The starting design is a 124-residue nanobody directed at a DUF192 domain-containing protein from an unclassified Chloroflexota bacterium. All structures and binding changes here are computed predictions, not measurements.

Target: MAGHPLAIRNTTRDTTVAGRVTSARNFWTSFRGLMGRASIDPDEGLWMPGVTSIHMFFMRFPIDCAFLGSEAPDGTRPVIAVRHRLPPWIGLVWTVRGARGVLELAPGTLERSGTQVGDRLAFVDARRSGE

Starting nanobody: QVQLQESGGGLVQAGGSLRLSCAASGRTAGIFEMGWFRQAPGKEREFVATVGPFGILTVYADFVKGRFTLSRDNAKNMVYLQMNSLKPEDTAVYYCGAGGGHVIATLPEGYDYWGQGTQVTVSS

This is the structural model for those sequences.
């Protein structure tokens, strides 16, 4: 297990989006991210900073995703766009203006957490957040 | 590991053209995205253009306005930026970047590998 993962809270809805979120920061992390996997755990997520578009080539399962904007002084980020159950191989999201990265989640997660465009998400230390 | 080498920079008069090239070498099998950024003195590194796997999913910055064309030769691990109708504000160091995964990044933190940069100077 690498270090301590993040947890993502929807502060607008007072819900937990995902309790085990990893940040993708380099070629190996991106290459090994979700592309080589057969599934994603319900509480798992992948934060990819700098990303404004998604293609699902080589993906083996659907995902939910939330494109997030710039971090505000209170540490939260706005949800700019969402996609539910983006399908493997054929799923595509054109460049999302204003996005500063994308949060990739298990399918159904956005619905379960009530997460919508305009909501505020907080990145918290999963170990300190009562995991 | 991946090495990126830019070439094709230089001095050109306003209205002129340049063609930048970027060659990728090393462990290139996992490179799905290659693109160009630029940095003028005192400014942040700025997105110019990028292209995803198979030479598709090309994205350009708004300021390009059809003046630049990005193309990719996957067989040679090369990406090219044809820059036409150059303006003095295009003066910058141009950097080639590369990344993997199922994503397209238009911000620098989304790229894993960078070249050393090539200077483009557009005189009035």
């Amino acid at each position: 297990m690498a270090g301590h993962p993040l947890a993502i809270r929807n502060t607008t809805r007072d819900t937990t989006v995902a309790g085990r979120v990893t940040s993708a920061r380099n070629f190996w992390t991106s290459f090994r991210g979700l592309m080589g996997r057969a599934s994603i755990d319900p509480d798992e997520g992948l934060w990819m900073p700098g990303v404004t578009s998604i293609h699902m080539f080589f993906m083996r399962f659907p995902i939910d995703c939330a494109f997030l904007g710039s971090e505000a002084p209170d540490g939260t980020r706005p949800v700019i766009a969402v996609r539910h159950r983006l399908p493997p191989w054929i799923g595509l999201v054109w460049t999302v203006r204003g996005a500063r990265g994308v949060l990739e989640l298990a399918p159904g997660t956005l619905e379960r957490s009530g997460t919508q465009v305009g909501d505020r998400l907080a990145f918290v230390d999963a170990r300190r957040s009562g995991e | 590991q991946v090495q990126l080498q830019e070439s094709g920079g230089g001095l050109v008069q306003a209205g002129g053209s340049l063609r930048l090239s970027c060659a990728a070498s090393g462990r290139t099998a996992g490179i799905f995205e290659m693109g160009w950024f630029r940095q003028a003195p005192g400014k942040e590194r700025e997105f110019v253009a990028t292209v995803g796997p198979f030479g598709i999913l090309t994205v350009y910055a708004d300021f390009v306005k059809g003046r630049f064309t990005l193309s990719r030769d996957n067989a040679k691990n090369m990406v090219y930026l044809q820059m036409n109708s150059l303006k003095p504000e295009d003066t910058a160091v141009y950097y080639c970047g590369a990344g993997g995964g199922h994503v397209i990044a238009t911000l620098p933190e989304g790229y894993d590998y960078w070249g050393q940069g090539t200077q483009v100077t557009v005189s009035s």

Numbering is sequential along each chain, with no antibody scheme. The binder's CDR3 loop runs along the target, making backbone hydrogen bonds to target Gly50, Thr52, Ser53 and His55. CDR2 rests against target Phe57, Phe58, Leu92 and Trp94, CDR1 touches target Trp28, Met35 and Phe58, and framework Asp62 forms a salt bridge with target Arg97. Each trial changes the best binder design so far.

## Trial 1

Q: In CDR2, Gly52 has no steady contact. In CDR3, Gly101 hydrogen-bonds to target His55, and Glu109 touches target Pro49 and Gly50. Are G52S, G101M and E109D together deleterious to binding?

A: No, they are predicted to be advantageous, and all three carry forward. Ser52 grazes target His55, Met101 adds contact with target Phe31 and Met35, and Asp109 keeps target Pro49. This trial cannot separate their contributions.

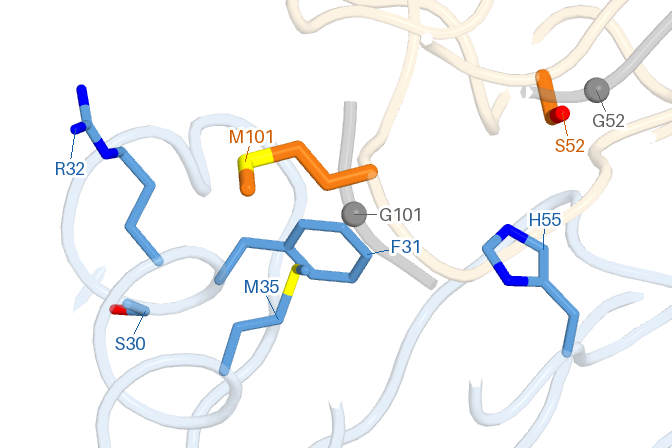
G101M and G52S near target Phe31, Met35 and His55, with old side chains gray, new ones orange and target residues blue. Each close-up shows one of several predicted models, with close polar atoms joined by dashes; the text follows the consensus of the predictions, so the two can differ.

## Trial 2

Q: Met101 lies against target Phe31 and Met35. How does the reversal M101G affect the bound state?

A: It is essentially unaltered in the model, so Met101 stays. Glycine only brushes those residues, which suggests that the methionine side chain adds little and the earlier gain owes more to G52S, E109D or both.

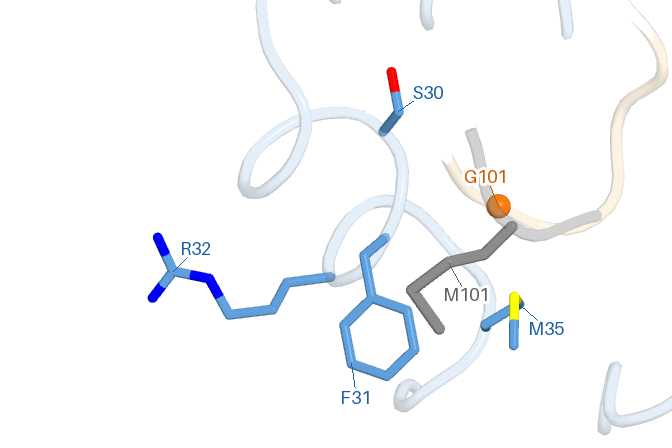
M101G beside target Ser30, Phe31, Arg32 and Met35.

## Trial 3

Q: In CDR3, His102 hydrogen-bonds to target His55 and Glu104, Thr106 bonds to target Gly50 and Thr52, and Asp112 touches target Asn26. Would skipping H102L, T106I and D112Q mean missing a better binder?

A: No, predicted binding declines sharply, and the model finds no reliable placement. Leucine and isoleucine cannot make side-chain hydrogen bonds, a plausible cause.

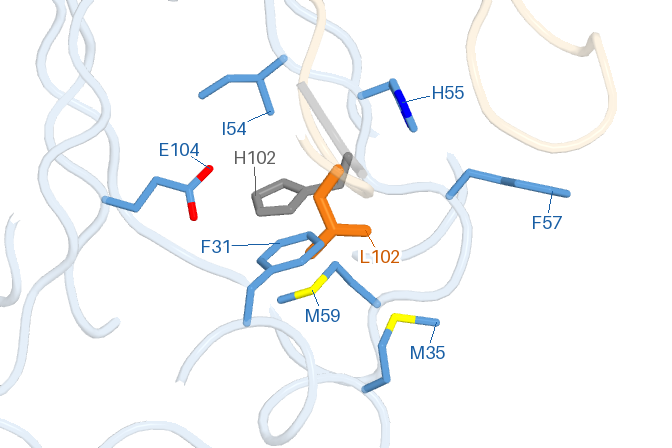
H102L among target Met35, His55, Met59 and Glu104.

## Trial 4

Q: Phe32 in CDR1 and Gly99 in CDR3 have no steady contacts, while Leu107 sits against target Gly50 and Arg100. Would F32Y, G99R and L107I make the complex more or less stable?

A: Much less stable, by prediction, with no dependable binding geometry. Arginine may crowd the base of CDR3, but contacts cannot identify the culprit.

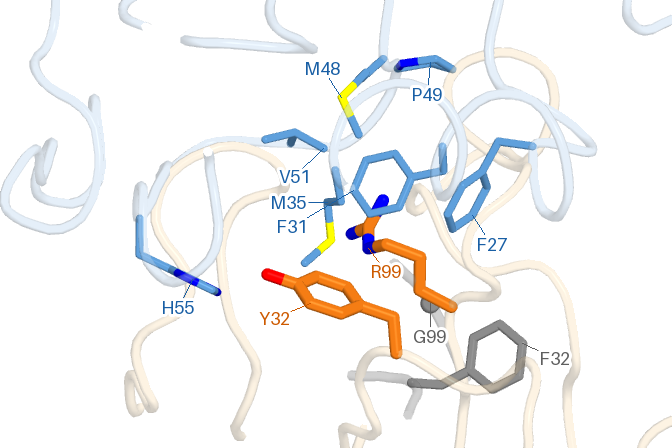
F32Y and G99R, overlaid on the earlier pose, near target Phe27, Phe31 and Met48.

## Trial 5

Q: Met101 touches target Phe31 and Met35, while His102 and Thr106 supply side-chain bonds to target Glu104 and Thr52. What is the net effect of M101E, H102L and T106Q?

A: A large predicted loss, with the pose uncertain. Putting a charge beside hydrophobic residues while replacing two hydrogen-bonding side chains could hurt in several ways.

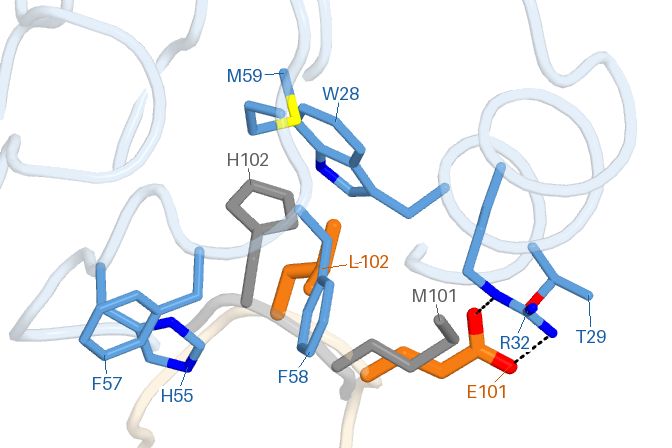
H102L and M101E with target Arg32, His55, Phe57 and Phe58.

## Trial 6

Q: Leu107 contacts target Gly50 and Arg100 and shares a backbone hydrogen bond with that glycine. Is L107W deleterious?

A: No, it is strongly advantageous in the model and joins the best design so far. Trp107 keeps those contacts and adds a hydrogen bond to the backbone of target Ala99. The indole ring probably suits this spot because it offers both a broad packing face and an NH donor.

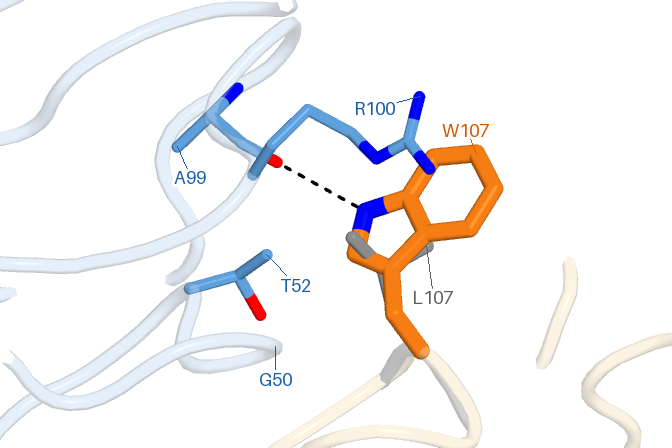
L107W beside target Gly50, Thr52, Ala99 and Arg100.

## Trial 7

Q: Val103 in CDR3 nestles against target Met48 and Val51. What does V103T do to the bound state?

A: The modelled stability is about the same, so valine stays. Threonine touches the same pair, suggesting that their shared small, branched shape matters more than polarity.

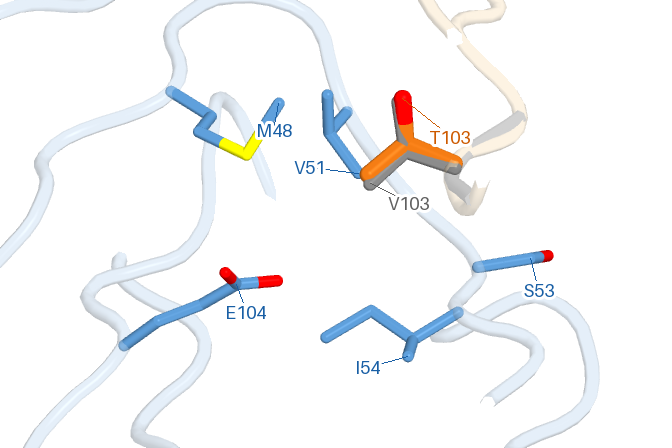
V103T near target Met48, Val51 and Ser53.

## Trial 8

Q: Asp109 touches target Pro49 and hydrogen-bonds to the backbone of target Gly50. Would leaving out D109P mean missing a better binder?

A: No, computed binding falls steeply and no convincing pose emerges. Proline has no backbone NH and restricts the chain, so it may distort this part of CDR3.

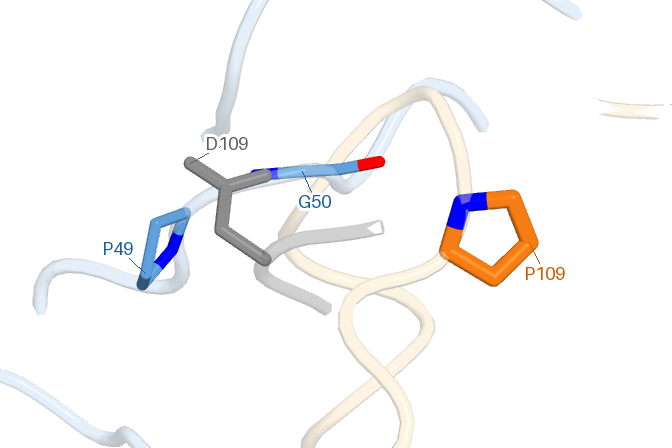
D109P, overlaid on the earlier pose, beside target Pro49 and Gly50.

## Trial 9

Q: Phe32 now touches target Phe27. In CDR2, Pro53 grazes target His55 and Phe54 meets target Phe58. Would F32P, P53Y and F54L leave the complex more or less stable?

A: Far less stable, the model predicts, and it cannot place the binder reliably. Losing two aromatic contacts and moving proline between loops are both possible causes.

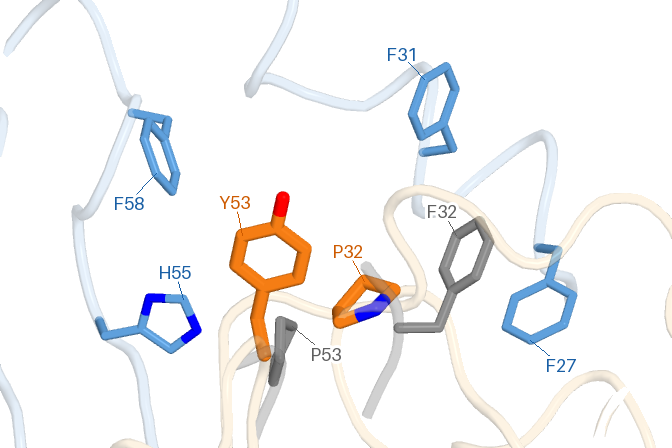
F32P and P53Y, overlaid on the earlier pose, near target Phe27, Phe31 and His55.

## Trial 10

Q: In CDR3, Gly99 has no steady contact, Gly110 skims target Pro49 and Gly50, and Tyr113 rests on target Phe27. What is the net effect of G99N, G110L and Y113R?

A: A large loss in predicted binding, without a trustworthy pose. The glycines may permit bends that larger residues resist, and an aromatic pairing is also removed.

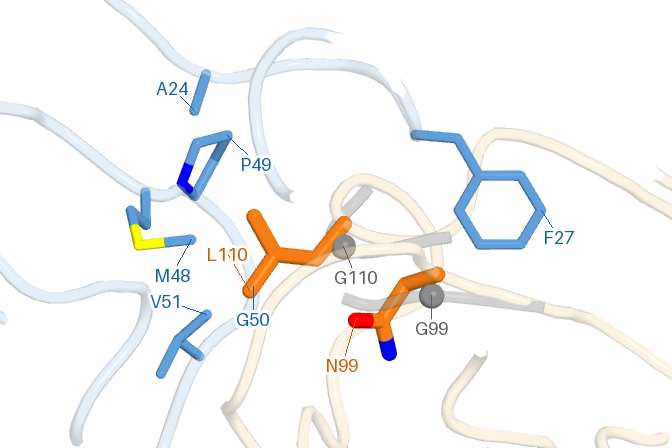
G110L and G99N, overlaid on the earlier pose, near target Phe27, Pro49 and Gly50.

## Trial 11

Q: Gly99 is off the interface, His102 bonds to target His55 and Glu104, and Asp112 bonds to the backbone of target Asn26 and Phe27. Are G99V, H102L and D112Y deleterious?

A: Yes, severely so in the prediction. Leu102 keeps the backbone bond to target His55 but loses target Glu104 and Met48. Tyr112 gains a bond to target Ser30, and Val99 stays out of contact. Losing the Glu104 bond is a likely cost, though it is not isolated here.

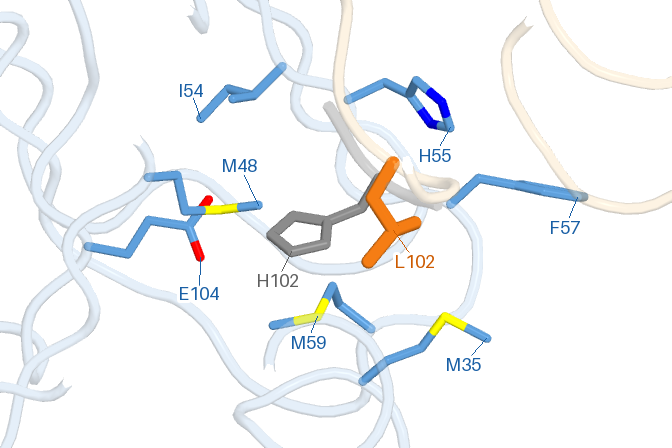
H102L among target Met35, Met48, His55 and Glu104.

## Trial 12

Q: Leu57 in CDR2 touches target His55, Leu92 and Trp94. In CDR3, Ile104 pairs with the backbone of target Thr52 and Ser53, and Ala105 meets target Val51. How do L57F, I104V and A105I affect the bound state?

A: It is greatly destabilised in the model, which settles on no clear pose. Extra bulk at 57 or 105 may push the paired backbones apart.

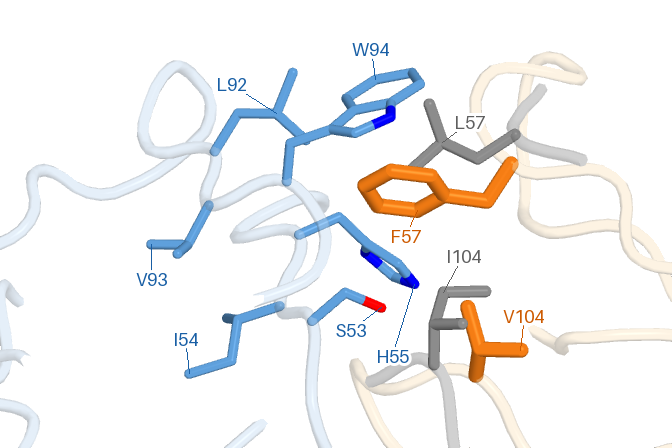
L57F and I104V near target Ser53, His55, Leu92 and Trp94.

## Trial 13

Q: Pro53 grazes target His55, Val103 touches target Met48 and Val51, and Asp112 bonds to target Asn26 and Phe27. Would dropping P53G, V103T and D112H mean missing a better binder?

A: Yes, predicted binding improves, and all three carry forward. Gly53 makes a backbone hydrogen bond to target His55, and Thr103 keeps valine's contacts. His112 spreads across target Arg25, Asn26 and Phe27 and bonds to target Ser30. Since V103T alone is neutral, the gain probably comes from one or both of the others.

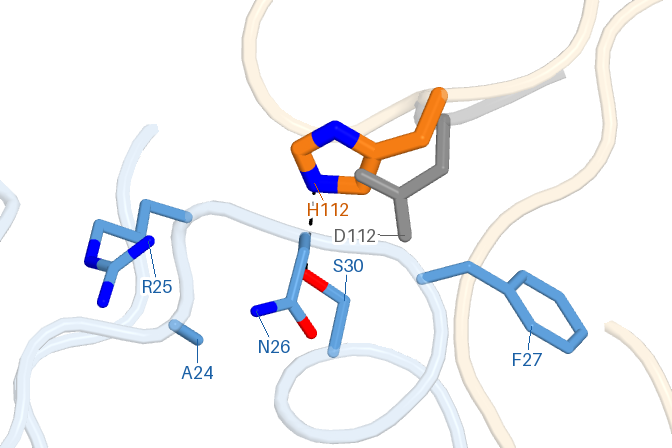
D112H beside target Arg25, Asn26, Phe27 and Ser30.

## Trial 14

Q: His102 sits among target Gly33, Met35 and Met48, bonding to target His55 and Glu104. Would H102P make the complex more or less stable?

A: Much less stable, as computed. The pose shifts, Pro102 retains only a backbone bond to target His55, and CDR1 loses contact with target Phe27 and Phe31. Like leucine, proline cannot bond to target Glu104, and it may also bend the loop.

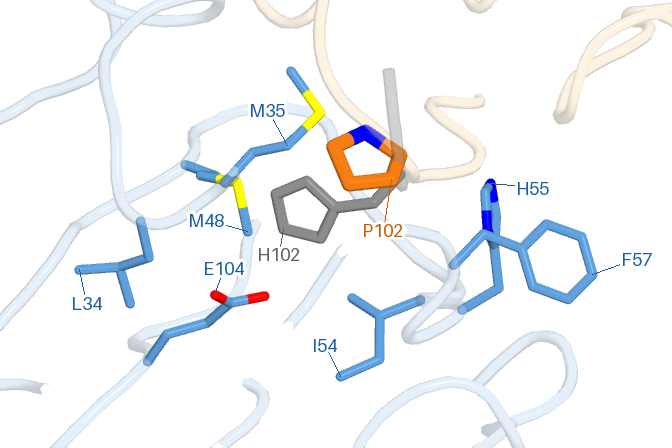
H102P among target Met35, Met48, His55 and Glu104.

## Trial 15

Q: Thr103 touches target Met48 and Val51, Trp107 engages target Gly50, Ala99 and Arg100, and Gly110 skims target Pro49. What is the net effect of T103H, W107Q and G110F?

A: A large predicted loss, with no credible placement. Two small residues become rings while the indole disappears, so crowding and lost packing could both contribute.

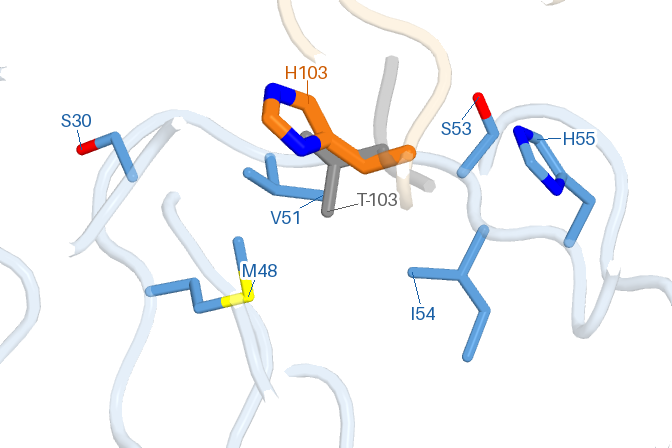
T103H near target Met48, Val51 and Ser53.

## Trial 16

Q: Gly53 bonds to target His55, Ile104 lies along target Thr52 and Ser53, and Tyr113 touches target Phe27. Are G53V, I104E and Y113L deleterious?

A: Yes, predicted binding is far weaker and the pose is unresolved. Valine may restrict CDR2, or glutamate may bring an unpaired charge to the interface, but neither is tested alone.

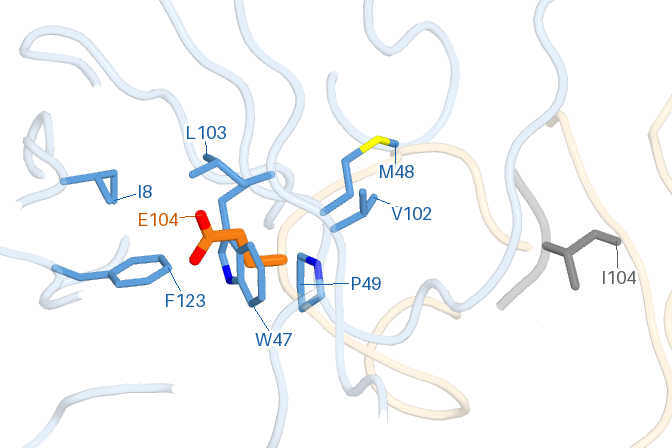
I104E, overlaid on the earlier pose, with target Trp47, Met48 and Pro49.

## Trial 17

Q: Trp107 lies against target Gly50 and Arg100 and bonds to the backbone of target Gly50 and Ala99. How does W107Q alone affect the bound state?

A: It is strongly destabilised in the model. Gln107 touches the same pair but loses both bonds, and binder Thr106 loses its bond to target Thr52. A flexible amide apparently cannot replace the rigid ring.

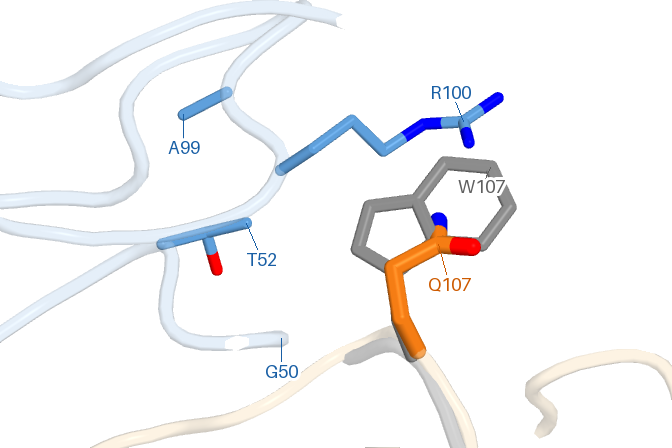
W107Q beside target Gly50, Thr52, Ala99 and Arg100.

## What this target wants

The best design overall comes from trial 13 and carries G52S, P53G, G101M, V103T, L107W, E109D and D112H. It is predicted to bind far better than the start, with moderate confidence in the modelled interface.

Final nanobody: QVQLQESGGGLVQAGGSLRLSCAASGRTAGIFEMGWFRQAPGKEREFVATVSGFGILTVYADFVKGRFTLSRDNAKNMVYLQMNSLKPEDTAVYYCGAGGMHTIATWPDGYHYWGQGTQVTVSS

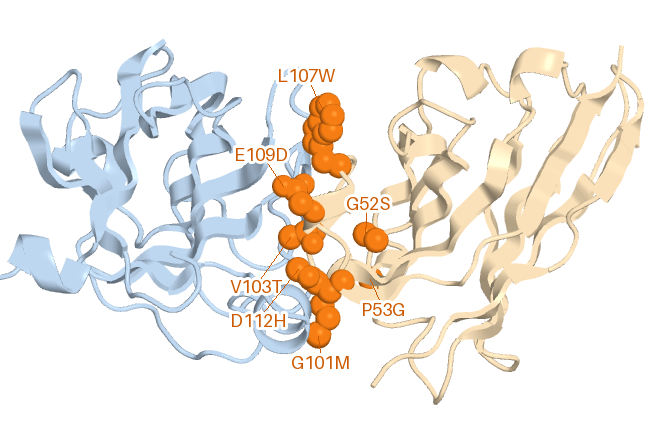
The final complex, with the target pale blue, the binder pale orange and changed side chains as orange spheres.

The predictions favor a CDR3 whose backbone pairs with the target from Gly50 to His55. Two binder side chains have the clearest support: His102, bonding to target Glu104, and Trp107, lying against target Arg100 and bonding to Ala99. Position 103 accepts small, branched valine or threonine, and 101 accepts methionine or glycine.

Support is less direct for Gly53 beside target His55, His112 beside target Ser30, and the Ser52 and Asp109 pair, since these arrive in groups. The modelled interface also retains Thr106 bonding to target Thr52, hydrophobic Phe54 and Leu57 in CDR2, Tyr113 on target Phe27, and Asp62 paired with target Arg97.

The predictions argue against proline at 102 or 109 and glutamine at 107. Leucine at 102 and replacements for Gly99 or Gly110 also fare badly whenever tried, though always alongside other changes.